A protein surface that mixes exposed hydrophobic groups with charges of both signs poses a chemical problem: a binder has to cover the former without stranding the latter away from water. The target here, a DUF951 domain-containing protein from Bacillota, presented such a surface, built mostly of strands and loops, to an antibody Fv. Structures and binding outcomes alike were predicted in silico, not measured.

Target sequence: MPIKFEIGDVVELKKNHPCGGNTFEIMRIGMDFRIKCFTCDKQLWIERAELERRLKKHISKDEAKK

Starting design: VH: QVQLVQSGAEVKKPGSSVKVSCKASGGSFSTHSIHWVRQAPGQGLEWMGGIHPGFDLTDYNQRFKGRVTITADESTSTAYMELSSLRSEDTAVYYCAREGDYYELFSVFVYWGQGTLVTVSS VL: DIVMTQTPLSLSVTPGQPASISCRSSQSLLDIYGNNDLHWYLQKPGQSPQLLIYFASNRFSGVPDRFSGSGSGTDFTLKISRVEAEDVGVYYCMQDLQLPRTFGQGTKLEIK

Folding the sequences together gives this model.
Amino acid sequence: MPIKFEIGDVVELKKNHPCGGNTFEIMRIGMDFRIKCFTCDKQLWIERAELERRLKKHISKDEAKK
Amino acid sequence: QVQLVQSGAEVKKPGSSVKVSCKASGGSFSTHSIHWVRQAPGQGLEWMGGIHPGFDLTDYNQRFKGRVTITADESTSTAYMELSSLRSEDTAVYYCAREGDYYELFSVFVYWGQGTLVTVSS
Amino acid sequence: DIVMTQTPLSLSVTPGQPASISCRSSQSLLDIYGNNDLHWYLQKPGQSPQLLIYFASNRFSGVPDRFSGSGSGTDFTLKISRVEAEDVGVYYCMQDLQLPRTFGQGTKLEIK
């Protein structure tokens, strides 16, 4: 069953971004996701399968909001 | 001071492969994306794909349908683009480009290599 | 794919006169923060492309202030207030809102 992602959700990935950060905001959804690193603000494209493979933790936008 | 130096021109036969290199200097290699853009003679620019070396993440233009492979070697600060199953319409100048140094210029092609002419002829 | 359409495809301008290049996208280029993910490049004859304008309206460092970008959503314009001989080349818009990244067909600027 595919993982349901929404724009604004937060993902923690197994592999750190070169800046040292490992949490990203989902900016766009589809066959390719646009994600933004919370540490350095770099945006990058990642395929759905690769995002799911690297996924450590998925936090809904409602839970991530303060 | 960031410079991108590409490998020299190549002449290839249809059905073969070509691998173009792009050596980066003057900046951090692992923390910035490198992209490949080609230009057929007399034509416009076409984005082929990009790589985030330190994150080991690539994104591709589906138009090339698995014919393109982009890699990076952090030890030599060099990105590579390999295009397989070459056709005459793949005759083009191939550019590498690097994103800018800070937030506003991420994903914007600021530094460009000199281009590599690849000619595919029978 | 987002199609980027430039008009005109070619223009010839007397030195000192203004020039205007239009870029229209098949979809809005606004991201979730309200930024237009649209950039302008110039390729001078025999050279690699160079960045002029990023995010629709921001001039890159070293680009003369006679260049300006405007627009939002689907309609964007690059203006040169007074064309100089060094401005000759092909101008491209590019979007990075959606994969694949796509360029317009280019607008060739020549001096009359």
């Amino acid at each position: 069953m595919p993982i349901k992602f929404e724009i604004g959700d937060v993902v923690e990935l197994k592999k750190n971004h070169p800046c040292g950060g490992n949490t990203f905001e989902i900016m766009r959804i589809g066959m390719d996701f646009r994600i933004k690193c919370f540490t350095c603000d770099k945006q990058l494209w990642i395929e759905r399968a690769e995002l799911e493979r690297r996924l450590k933790k998925h936090i809904s936008k409602d839970e991530a909001k303060k | 001071q960031v410079q991108l130096v590409q490998s020299g021109a190549e002449v290839k036969k249809p059905g073969s492969s070509v691998k173009v290199s792009c050596k980066a200097s003057g900046g951090s290699f692992s923390t910035h994306s490198i992209h490949w853009v080609r230009q057929a003679p007399g034509q416009g620019l076409e984005w082929m794909g990009g790589i985030h070396p330190g994150f080991d993440l690539t994104d591709y233009n589906q138009r090339f349908k698995g014919r393109v492979t982009i890699t990076a070697d952090e030890s030599t600060s060099t990105a590579y683009m390999e295009l397989s199953s070459l056709r005459s319409e793949d005759t083009a100048v191939y550019y590498c480009a690097r994103e800018g140094d800070y937030y506003e210029l991420f994903s914007v092609f600021v530094y460009w290599g000199q281009g590599t002419l690849v000619t595919v002829s029978s | 794919d987002i199609v980027m359409t430039q008009t005109p495809l070619s223009l010839s301008v007397t030195p000192g006169q203004p020039a205007s290049i239009s870029c229209r996208s098949s979809q809005s280029l606004l991201d979730i923060y309200g930024n237009n993910d649209l950039h302008w490049y110039l390729q001078k004859p025999g050279q690699s492309p160079q960045l002029l304008i990023y995010f629709a309206s921001n001039r890159f460092s070293g680009v003369p202030d006679r260049f300006s970008g405007s627009g939002s959503g689907t309609d964007f314009t690059l203006k040169i207030s007074r064309v100089e001989a060094e401005d000759v080349g092909v101008y491209y818009c590019m979007q990075d809102l959606q994969l694949p990244r796509t360029f317009g067909q280019g607008t060739k600027l020549e001096i009359k």

Numbering runs sequentially along each chain, with no antibody scheme. Binder residues are marked heavy or light, and all others belong to the target. Each candidate was built on the best design so far and compared with it.

The first candidate was heavy G54H + light Y33F. Heavy Gly54, in CDR-H2, grazed Lys15 and Pro18, while light Tyr33, in CDR-L1, hydrogen-bonded to Glu25 and Lys36 and lay against Met27 and Lys36. In this model, the pair appeared to leave the binder far worse at binding. No reliable pose emerged. Crowding by histidine or loss of the tyrosine hydroxyl could have been responsible.

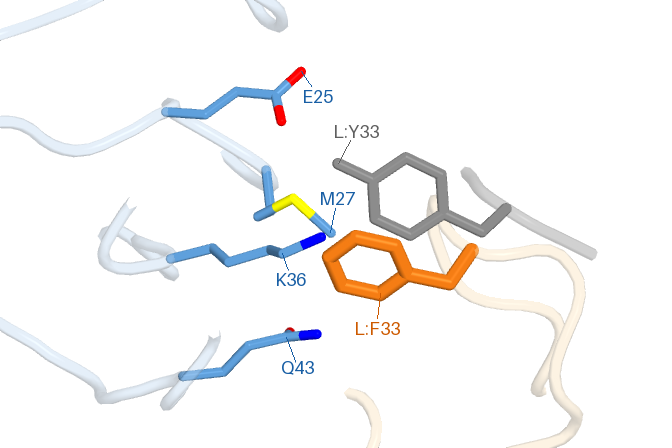
Light Y33F is laid onto the earlier pose, with the old side chain gray, the new one orange, and target Glu25, Met27, Lys36 and Gln43 blue. Throughout, dashed lines are the polar contacts of just the one model drawn; the text follows the consensus of the predictions, so the two can differ.

Heavy F55A + L57V changed CDR-H2. Heavy Phe55 nestled among Lys15, Asn16, His17, Pro18, Phe24 and Leu44, with a backbone hydrogen bond to Arg54, and heavy Leu57 touched Leu44 and Ile46. When modeled, these substitutions appeared to impair binding severely. The binder could not be placed with confidence, plausibly because both smaller side chains gave up hydrophobic surface.

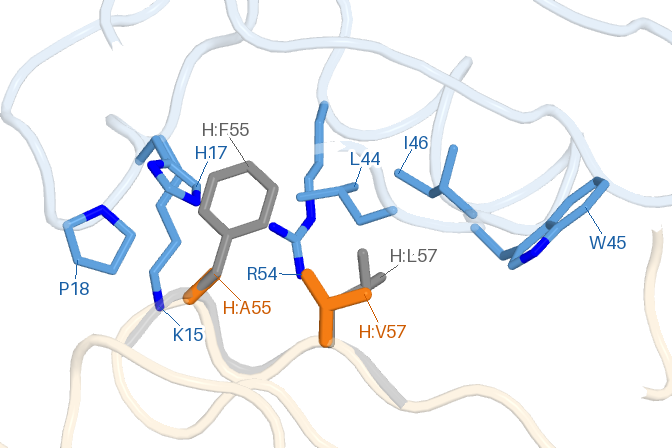
Heavy F55A + L57V is overlaid on the earlier pose beside target Lys15, His17, Pro18, Leu44 and Ile46.

Next came heavy H52Y + Y103K + F106D. Heavy His52, in CDR-H2, rested on Leu44. In CDR-H3, heavy Tyr103 brushed Cys40 and Asp41, and heavy Phe106 leaned on Lys42. Predicted binding was enhanced, and all three were carried forward. Heavy Tyr52 hydrogen-bonded to His17 and extended its packing to His17, Pro18 and Lys42. Heavy Lys103 formed a salt bridge with Asp41, while heavy Asp106 paired with Lys42 and hydrogen-bonded to the Gln43 backbone. Matching these adjacent target charges probably helped, though no substitution was tested alone.

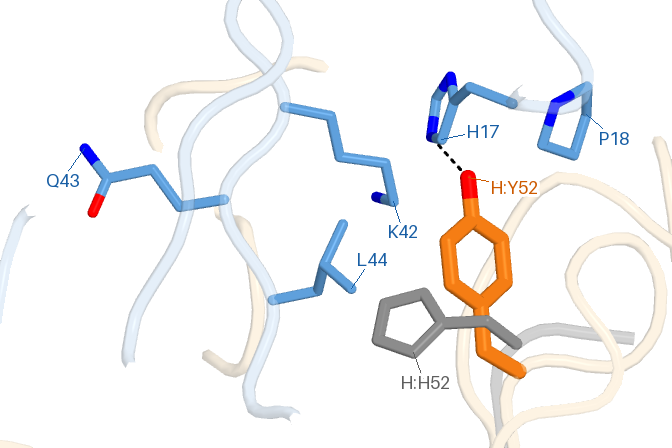
Heavy H52Y is shown with target His17, Pro18, Lys42, Gln43 and Leu44.

Heavy F55Q + heavy D106Y + light L97S altered the ring beside Phe24, the partner of Lys42, and a CDR-L3 leucine lying against Arg28. For this combination, the computed verdict was strongly unfavorable. There was no dependable pose to inspect, but losing hydrophobic packing and a charge pair together was a likely cause.

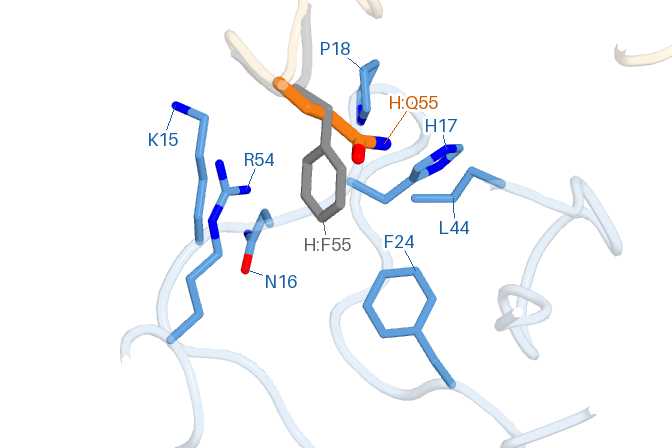
Heavy F55Q is superimposed on the earlier pose near target His17, Pro18, Phe24 and Leu44.

Heavy F55M + D106E replaced the same ring and the same partner of Lys42. In the model, this left the binder worse at binding. Heavy Met55 still reached His17, Pro18 and Phe24 but not Lys15, Asn16 or Leu44, and heavy Glu106 lacked the salt bridge. Preserving hydrophobicity and charge was apparently not enough when shape and length changed.

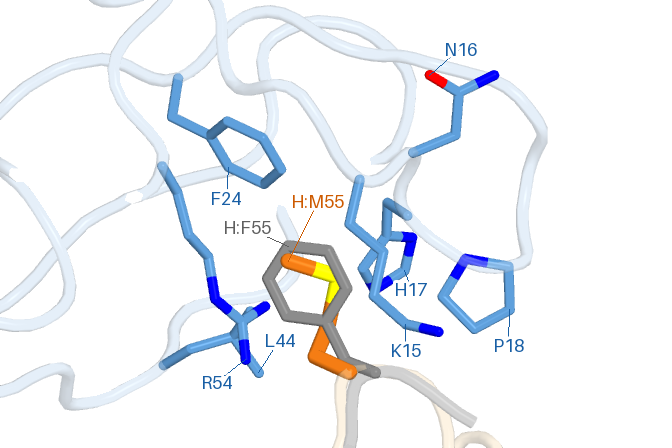
Heavy F55M appears among target Lys15, Asn16, His17, Pro18, Phe24 and Leu44.

Light Y33V + R101M exchanged the tyrosine bonded to Glu25 and Lys36 and a CDR-L3 arginine close to Arg34. The modeled pair appeared to enhance binding and joined the best design so far. Light Val33 only skimmed Met27, as light Met101 did Trp45, and light Asp96 lost its bonds to Arg34 and Trp45. With so little new contact, relief of repulsion between the arginines was the likeliest explanation, although the substitutions were not separated.

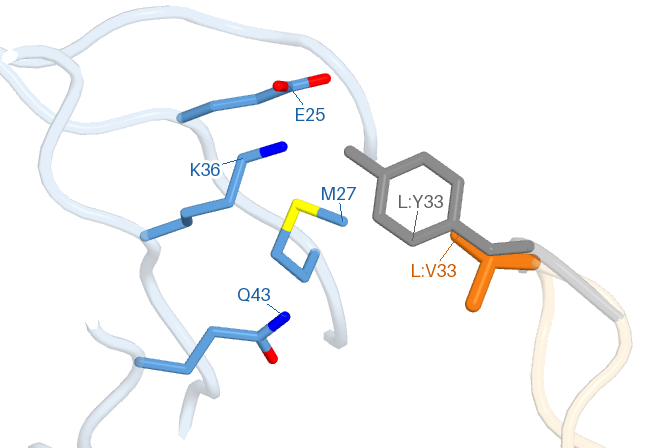
Light Y33V is shown with target Glu25, Met27, Lys36 and Gln43.

In heavy S30L + light L99F, the original CDR-H1 serine had grazed Pro18, and the CDR-L3 leucine had rested against Asp32 and Trp45. Here predicted binding was diminished. Both replacements kept the same neighbors, so their contacts did not explain the result. Elsewhere, heavy Asp59 came near Glu47, a possible source of repulsion.

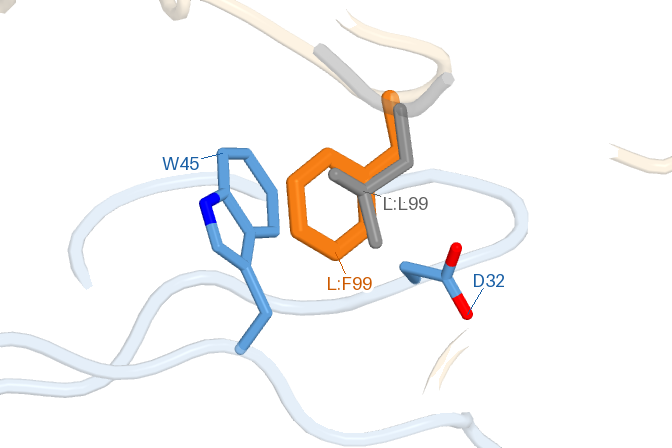
Light L99F is drawn beside target Asp32 and Trp45.

Heavy L57Y + D59Y lay in CDR-H2, where the leucine touched Ile46 and the aspartate lay on Trp45, near the like-charged Asp32. The computed verdict on binding was strongly unfavorable. Heavy Tyr57 spread across Trp45, Ile46, Glu47 and Glu50 and hydrogen-bonded to the Glu47 backbone, while heavy Tyr59 stayed on Trp45. However, heavy Phe55 lost Pro18, suggesting that the added bulk unsettled the loop despite the extra contacts.

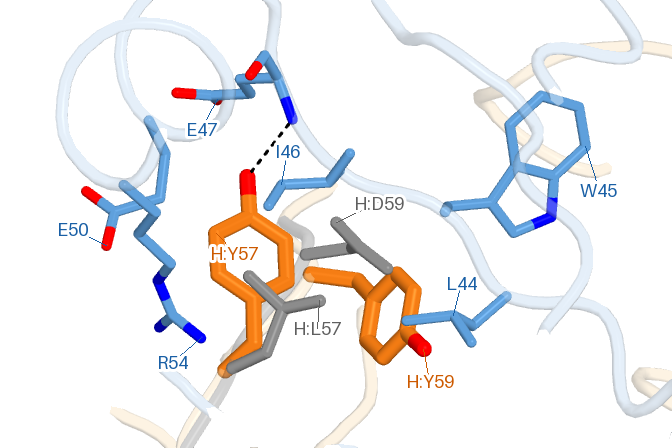
Heavy L57Y + D59Y is shown with target Trp45, Ile46, Glu47 and Glu50.

Heavy F55V + D106Y again changed the ring beside Phe24 and the aspartate paired with Lys42. In this model, the candidate appeared far worse at binding. It yielded no trustworthy pose. Short, branched valine probably could not fill the ring's space, and tyrosine offered Lys42 no countercharge.

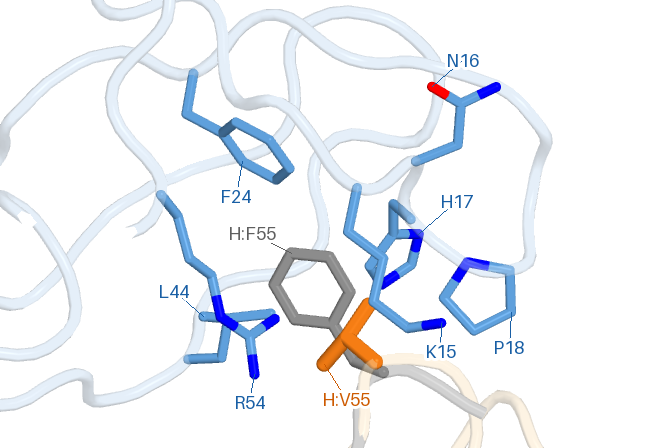
Heavy F55V is laid onto the earlier pose near target His17, Pro18, Phe24 and Leu44.

Heavy G100Q + light D37E replaced a CDR-H3 glycine at the fringe of Lys42 and a CDR-L1 aspartate salt-bridged to Arg28. As modeled, the pair appeared to impair binding greatly. Yet heavy Gln100 gained a backbone hydrogen bond to Lys42, and light Glu37 kept the bridge and added packing. The contacts did not account for the loss, though the loop may have needed glycine's flexibility.

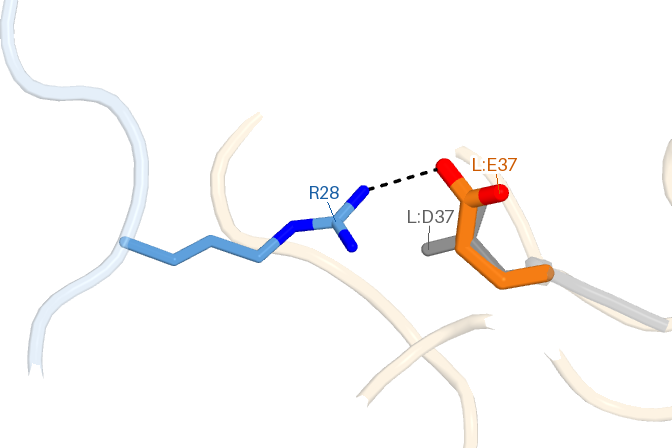
Light D37E is drawn with target Arg28.

Heavy S33Y + light V33I involved a CDR-H1 serine with no consistent target contact and the valine skimming Met27. Predicted binding was enhanced, and both substitutions were kept. Heavy Tyr33 lay against Leu44 and Trp45 and hydrogen-bonded to the Trp45 backbone, while light Ile33 settled onto Met27. Nearby, heavy Leu57 regained Leu44, and heavy Ser107 gained a hydrogen bond to Trp45. Both larger side chains plausibly filled vacant space over hydrophobic residues.

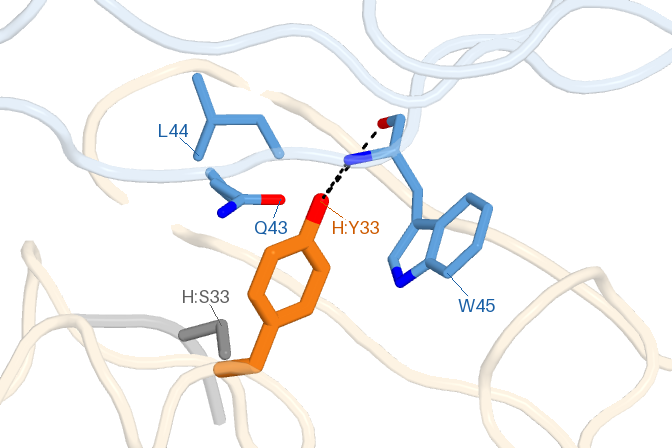
Heavy S33Y appears beside target Gln43, Leu44 and Trp45.

Heavy F55Y + light Q98D changed the phenylalanine, whose neighbors now included Leu13, and a CDR-L3 glutamine that scarcely reached Trp45. For this pair, the predicted verdict was strongly unfavorable. No convincing pose was found. The ring's niche may have had no room for a hydroxyl, although the new light-chain charge could also have contributed.

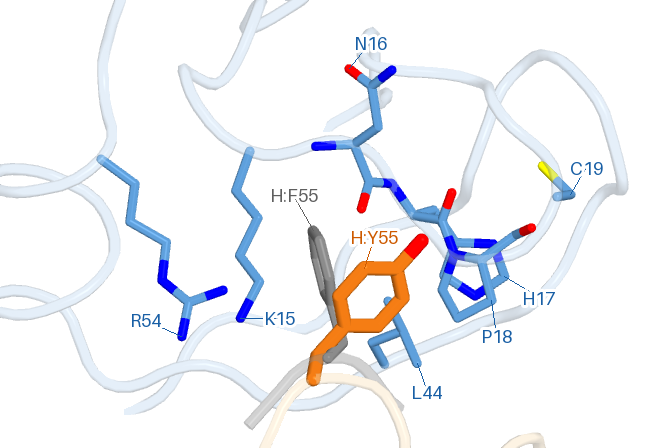
Heavy F55Y is overlaid on the earlier pose near target Lys15, Asn16, His17, Pro18 and Cys19.

Heavy K103A + S107I replaced the lysine paired with Asp41 and the CDR-H3 serine hydrogen-bonded to Arg34 and Trp45. In the model, this left the binder far worse at binding. Heavy Ala103 made only glancing contact with Asp41, as did heavy Ile107 with Arg34. Neither nonpolar side chain could supply the former bonds, which probably explained the decline.

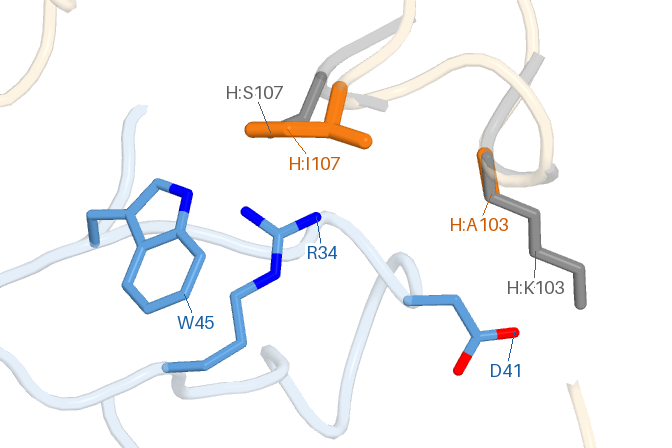
Heavy K103A + S107I is shown with target Arg34, Asp41 and Trp45.

The next candidate was heavy D56E + heavy D106Y + light Q98V. Heavy Asp56, in CDR-H2, had a salt bridge with Lys15 and a backbone hydrogen bond to Arg54. Heavy Asp106 held Lys42 and Gln43, and light Gln98 brushed Trp45. Modeled together, the substitutions appeared to impair binding. Heavy Glu56 kept only the backbone bond, heavy Tyr106 merely leaned on Lys42, and light Val98 met Arg28. The lost salt bridges likely outweighed that new packing.

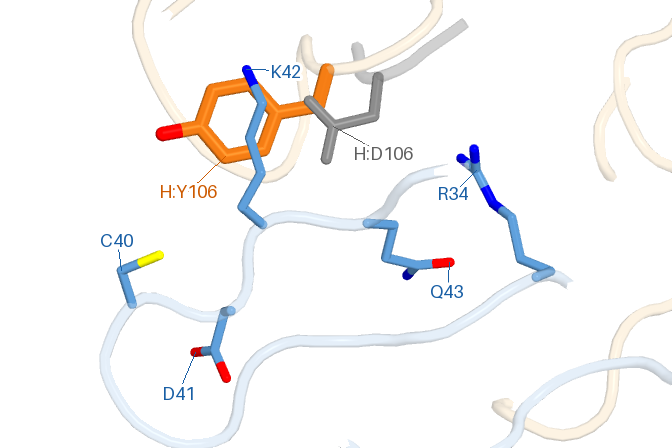
Heavy D106Y is drawn among target Arg34, Cys40, Asp41, Lys42 and Gln43.

Heavy H32E + G54L + K103Y altered a CDR-H1 histidine just touching Lys42, the glycine bordering Pro18, and the partner of Asp41. Here predicted binding was greatly diminished. The pose was too uncertain to read. Losing the lysine's charge may have mattered, and a second poor result with bulk at heavy position 54 hinted at limited room there.

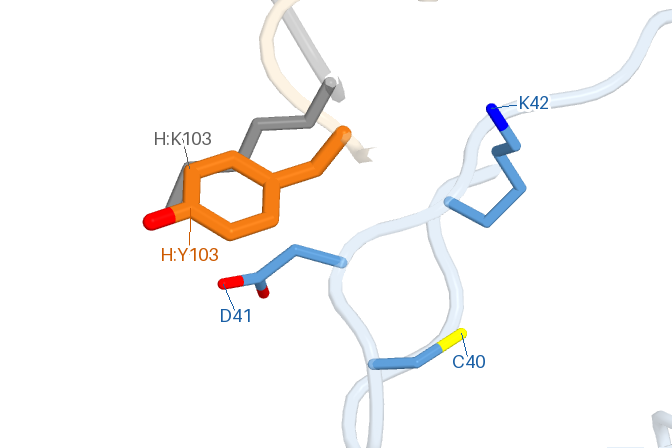
Heavy K103Y appears with target Cys40, Asp41 and Lys42.

Heavy D56G + L57V + K103R changed the partner of Lys15, the leucine spanning Leu44 and Ile46, and the partner of Asp41. The computed verdict was strongly unfavorable. Heavy Gly56 kept its backbone bond to Arg54 but lost Lys15, and heavy Val57 reached only Ile46. Heavy Arg103 touched Asp41 and hydrogen-bonded to the Cys40 backbone, but formed no salt bridge despite its charge. These losses probably added up.

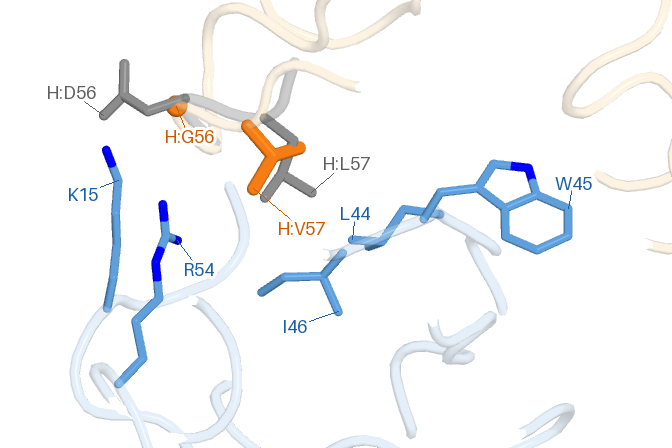
Heavy D56G + L57V is shown near target Lys15, Leu44, Ile46 and Arg54.

Light I32V + L97D replaced a CDR-L1 isoleucine resting on Ile7 and Met27 and the leucine that held Arg28 through packing and a backbone hydrogen bond. In this model, the pair appeared to leave the binder worse at binding. Light Val32 kept both neighbors, while light Asp97 traded the leucine's contacts for a salt bridge. Because Arg28 already had light Asp37 as a partner, another acid may have added little.

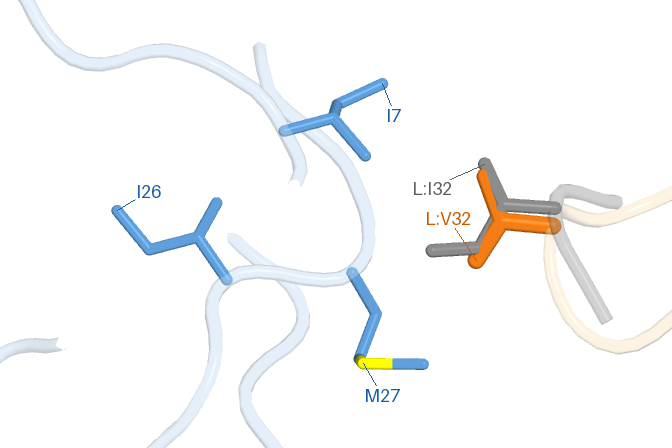
Light I32V is drawn beside target Ile7, Ile26 and Met27.

Heavy D56A + heavy D59Y + light L99H changed the aspartate paired with Lys15, the aspartate on Trp45, and the leucine against Asp32 and Trp45. When modeled, the combination appeared to impair binding severely. Heavy Ala56 lost the salt bridge, heavy Tyr59 and light His99 stayed on Trp45, and the histidine hydrogen-bonded to Asp32. Heavy Leu57 also slipped off Leu44, so a looser CDR-H2 fit was a plausible cause.

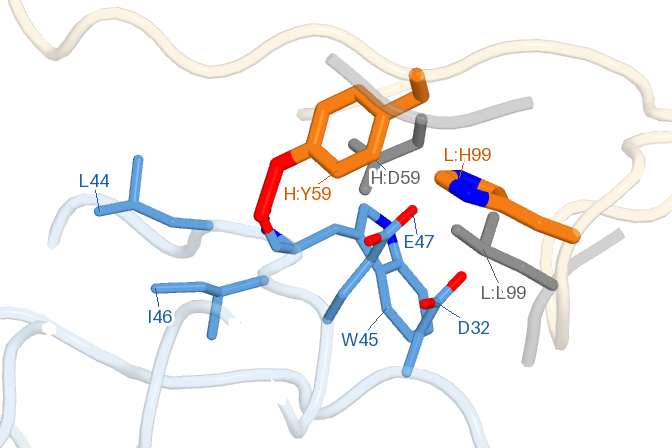
Heavy D59Y + light L99H is shown with target Asp32, Leu44, Trp45, Ile46 and Glu47.

The best design overall carried heavy S33Y + H52Y + Y103K + F106D and light Y33I + R101M, and it was predicted to bind far better than the start, with a confidently modeled interface.

Final design: VH: QVQLVQSGAEVKKPGSSVKVSCKASGGSFSTHYIHWVRQAPGQGLEWMGGIYPGFDLTDYNQRFKGRVTITADESTSTAYMELSSLRSEDTAVYYCAREGDYKELDSVFVYWGQGTLVTVSS VL: DIVMTQTPLSLSVTPGQPASISCRSSQSLLDIIGNNDLHWYLQKPGQSPQLLIYFASNRFSGVPDRFSGSGSGTDFTLKISRVEAEDVGVYYCMQDLQLPMTFGQGTKLEIK

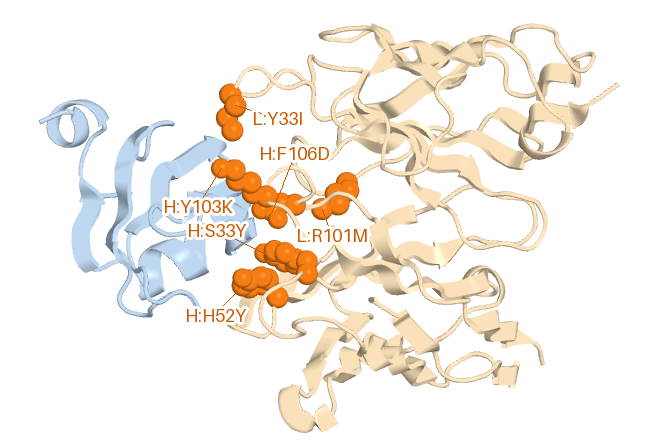
The whole final complex is shown with the target pale blue, the binder pale orange, and side chains that differ from the start as orange spheres.

Against this target, the predictions favored closely fitted hydrophobic packing bordered by matched charges. Heavy Phe55 occupied the niche formed by Leu13, the Lys15 to Pro18 loop, Phe24 and Leu44, and every candidate that replaced it fared worse. Heavy Tyr33, Tyr52 and Leu57 covered the strand from Lys42 to Ile46, with the tyrosines also supplying hydrogen bonds. On the light chain, the favored side chains were nonpolar and nonaromatic: light Ile32 and Ile33 over Met27, light Leu97 against Arg28, and light Leu99 and Met101 at Trp45.

The favored polar partners were heavy Asp56 for Lys15, heavy Glu99 and Asp106 for Lys42, heavy Lys103 for Asp41, light Asp37 for Arg28, and heavy Ser107 for Arg34 and Trp45. Geometry seemed to matter as well as sign, since longer side chains of the same charge lost their salt bridges at heavy positions 56, 103 and 106. The predictions argued against a positive charge facing Arg34, bulk in place of heavy Gly54 or Gly100, and rings at heavy positions 57 and 59 or light position 99. Because substitutions always came in groups, each of these single-position preferences remained an inference.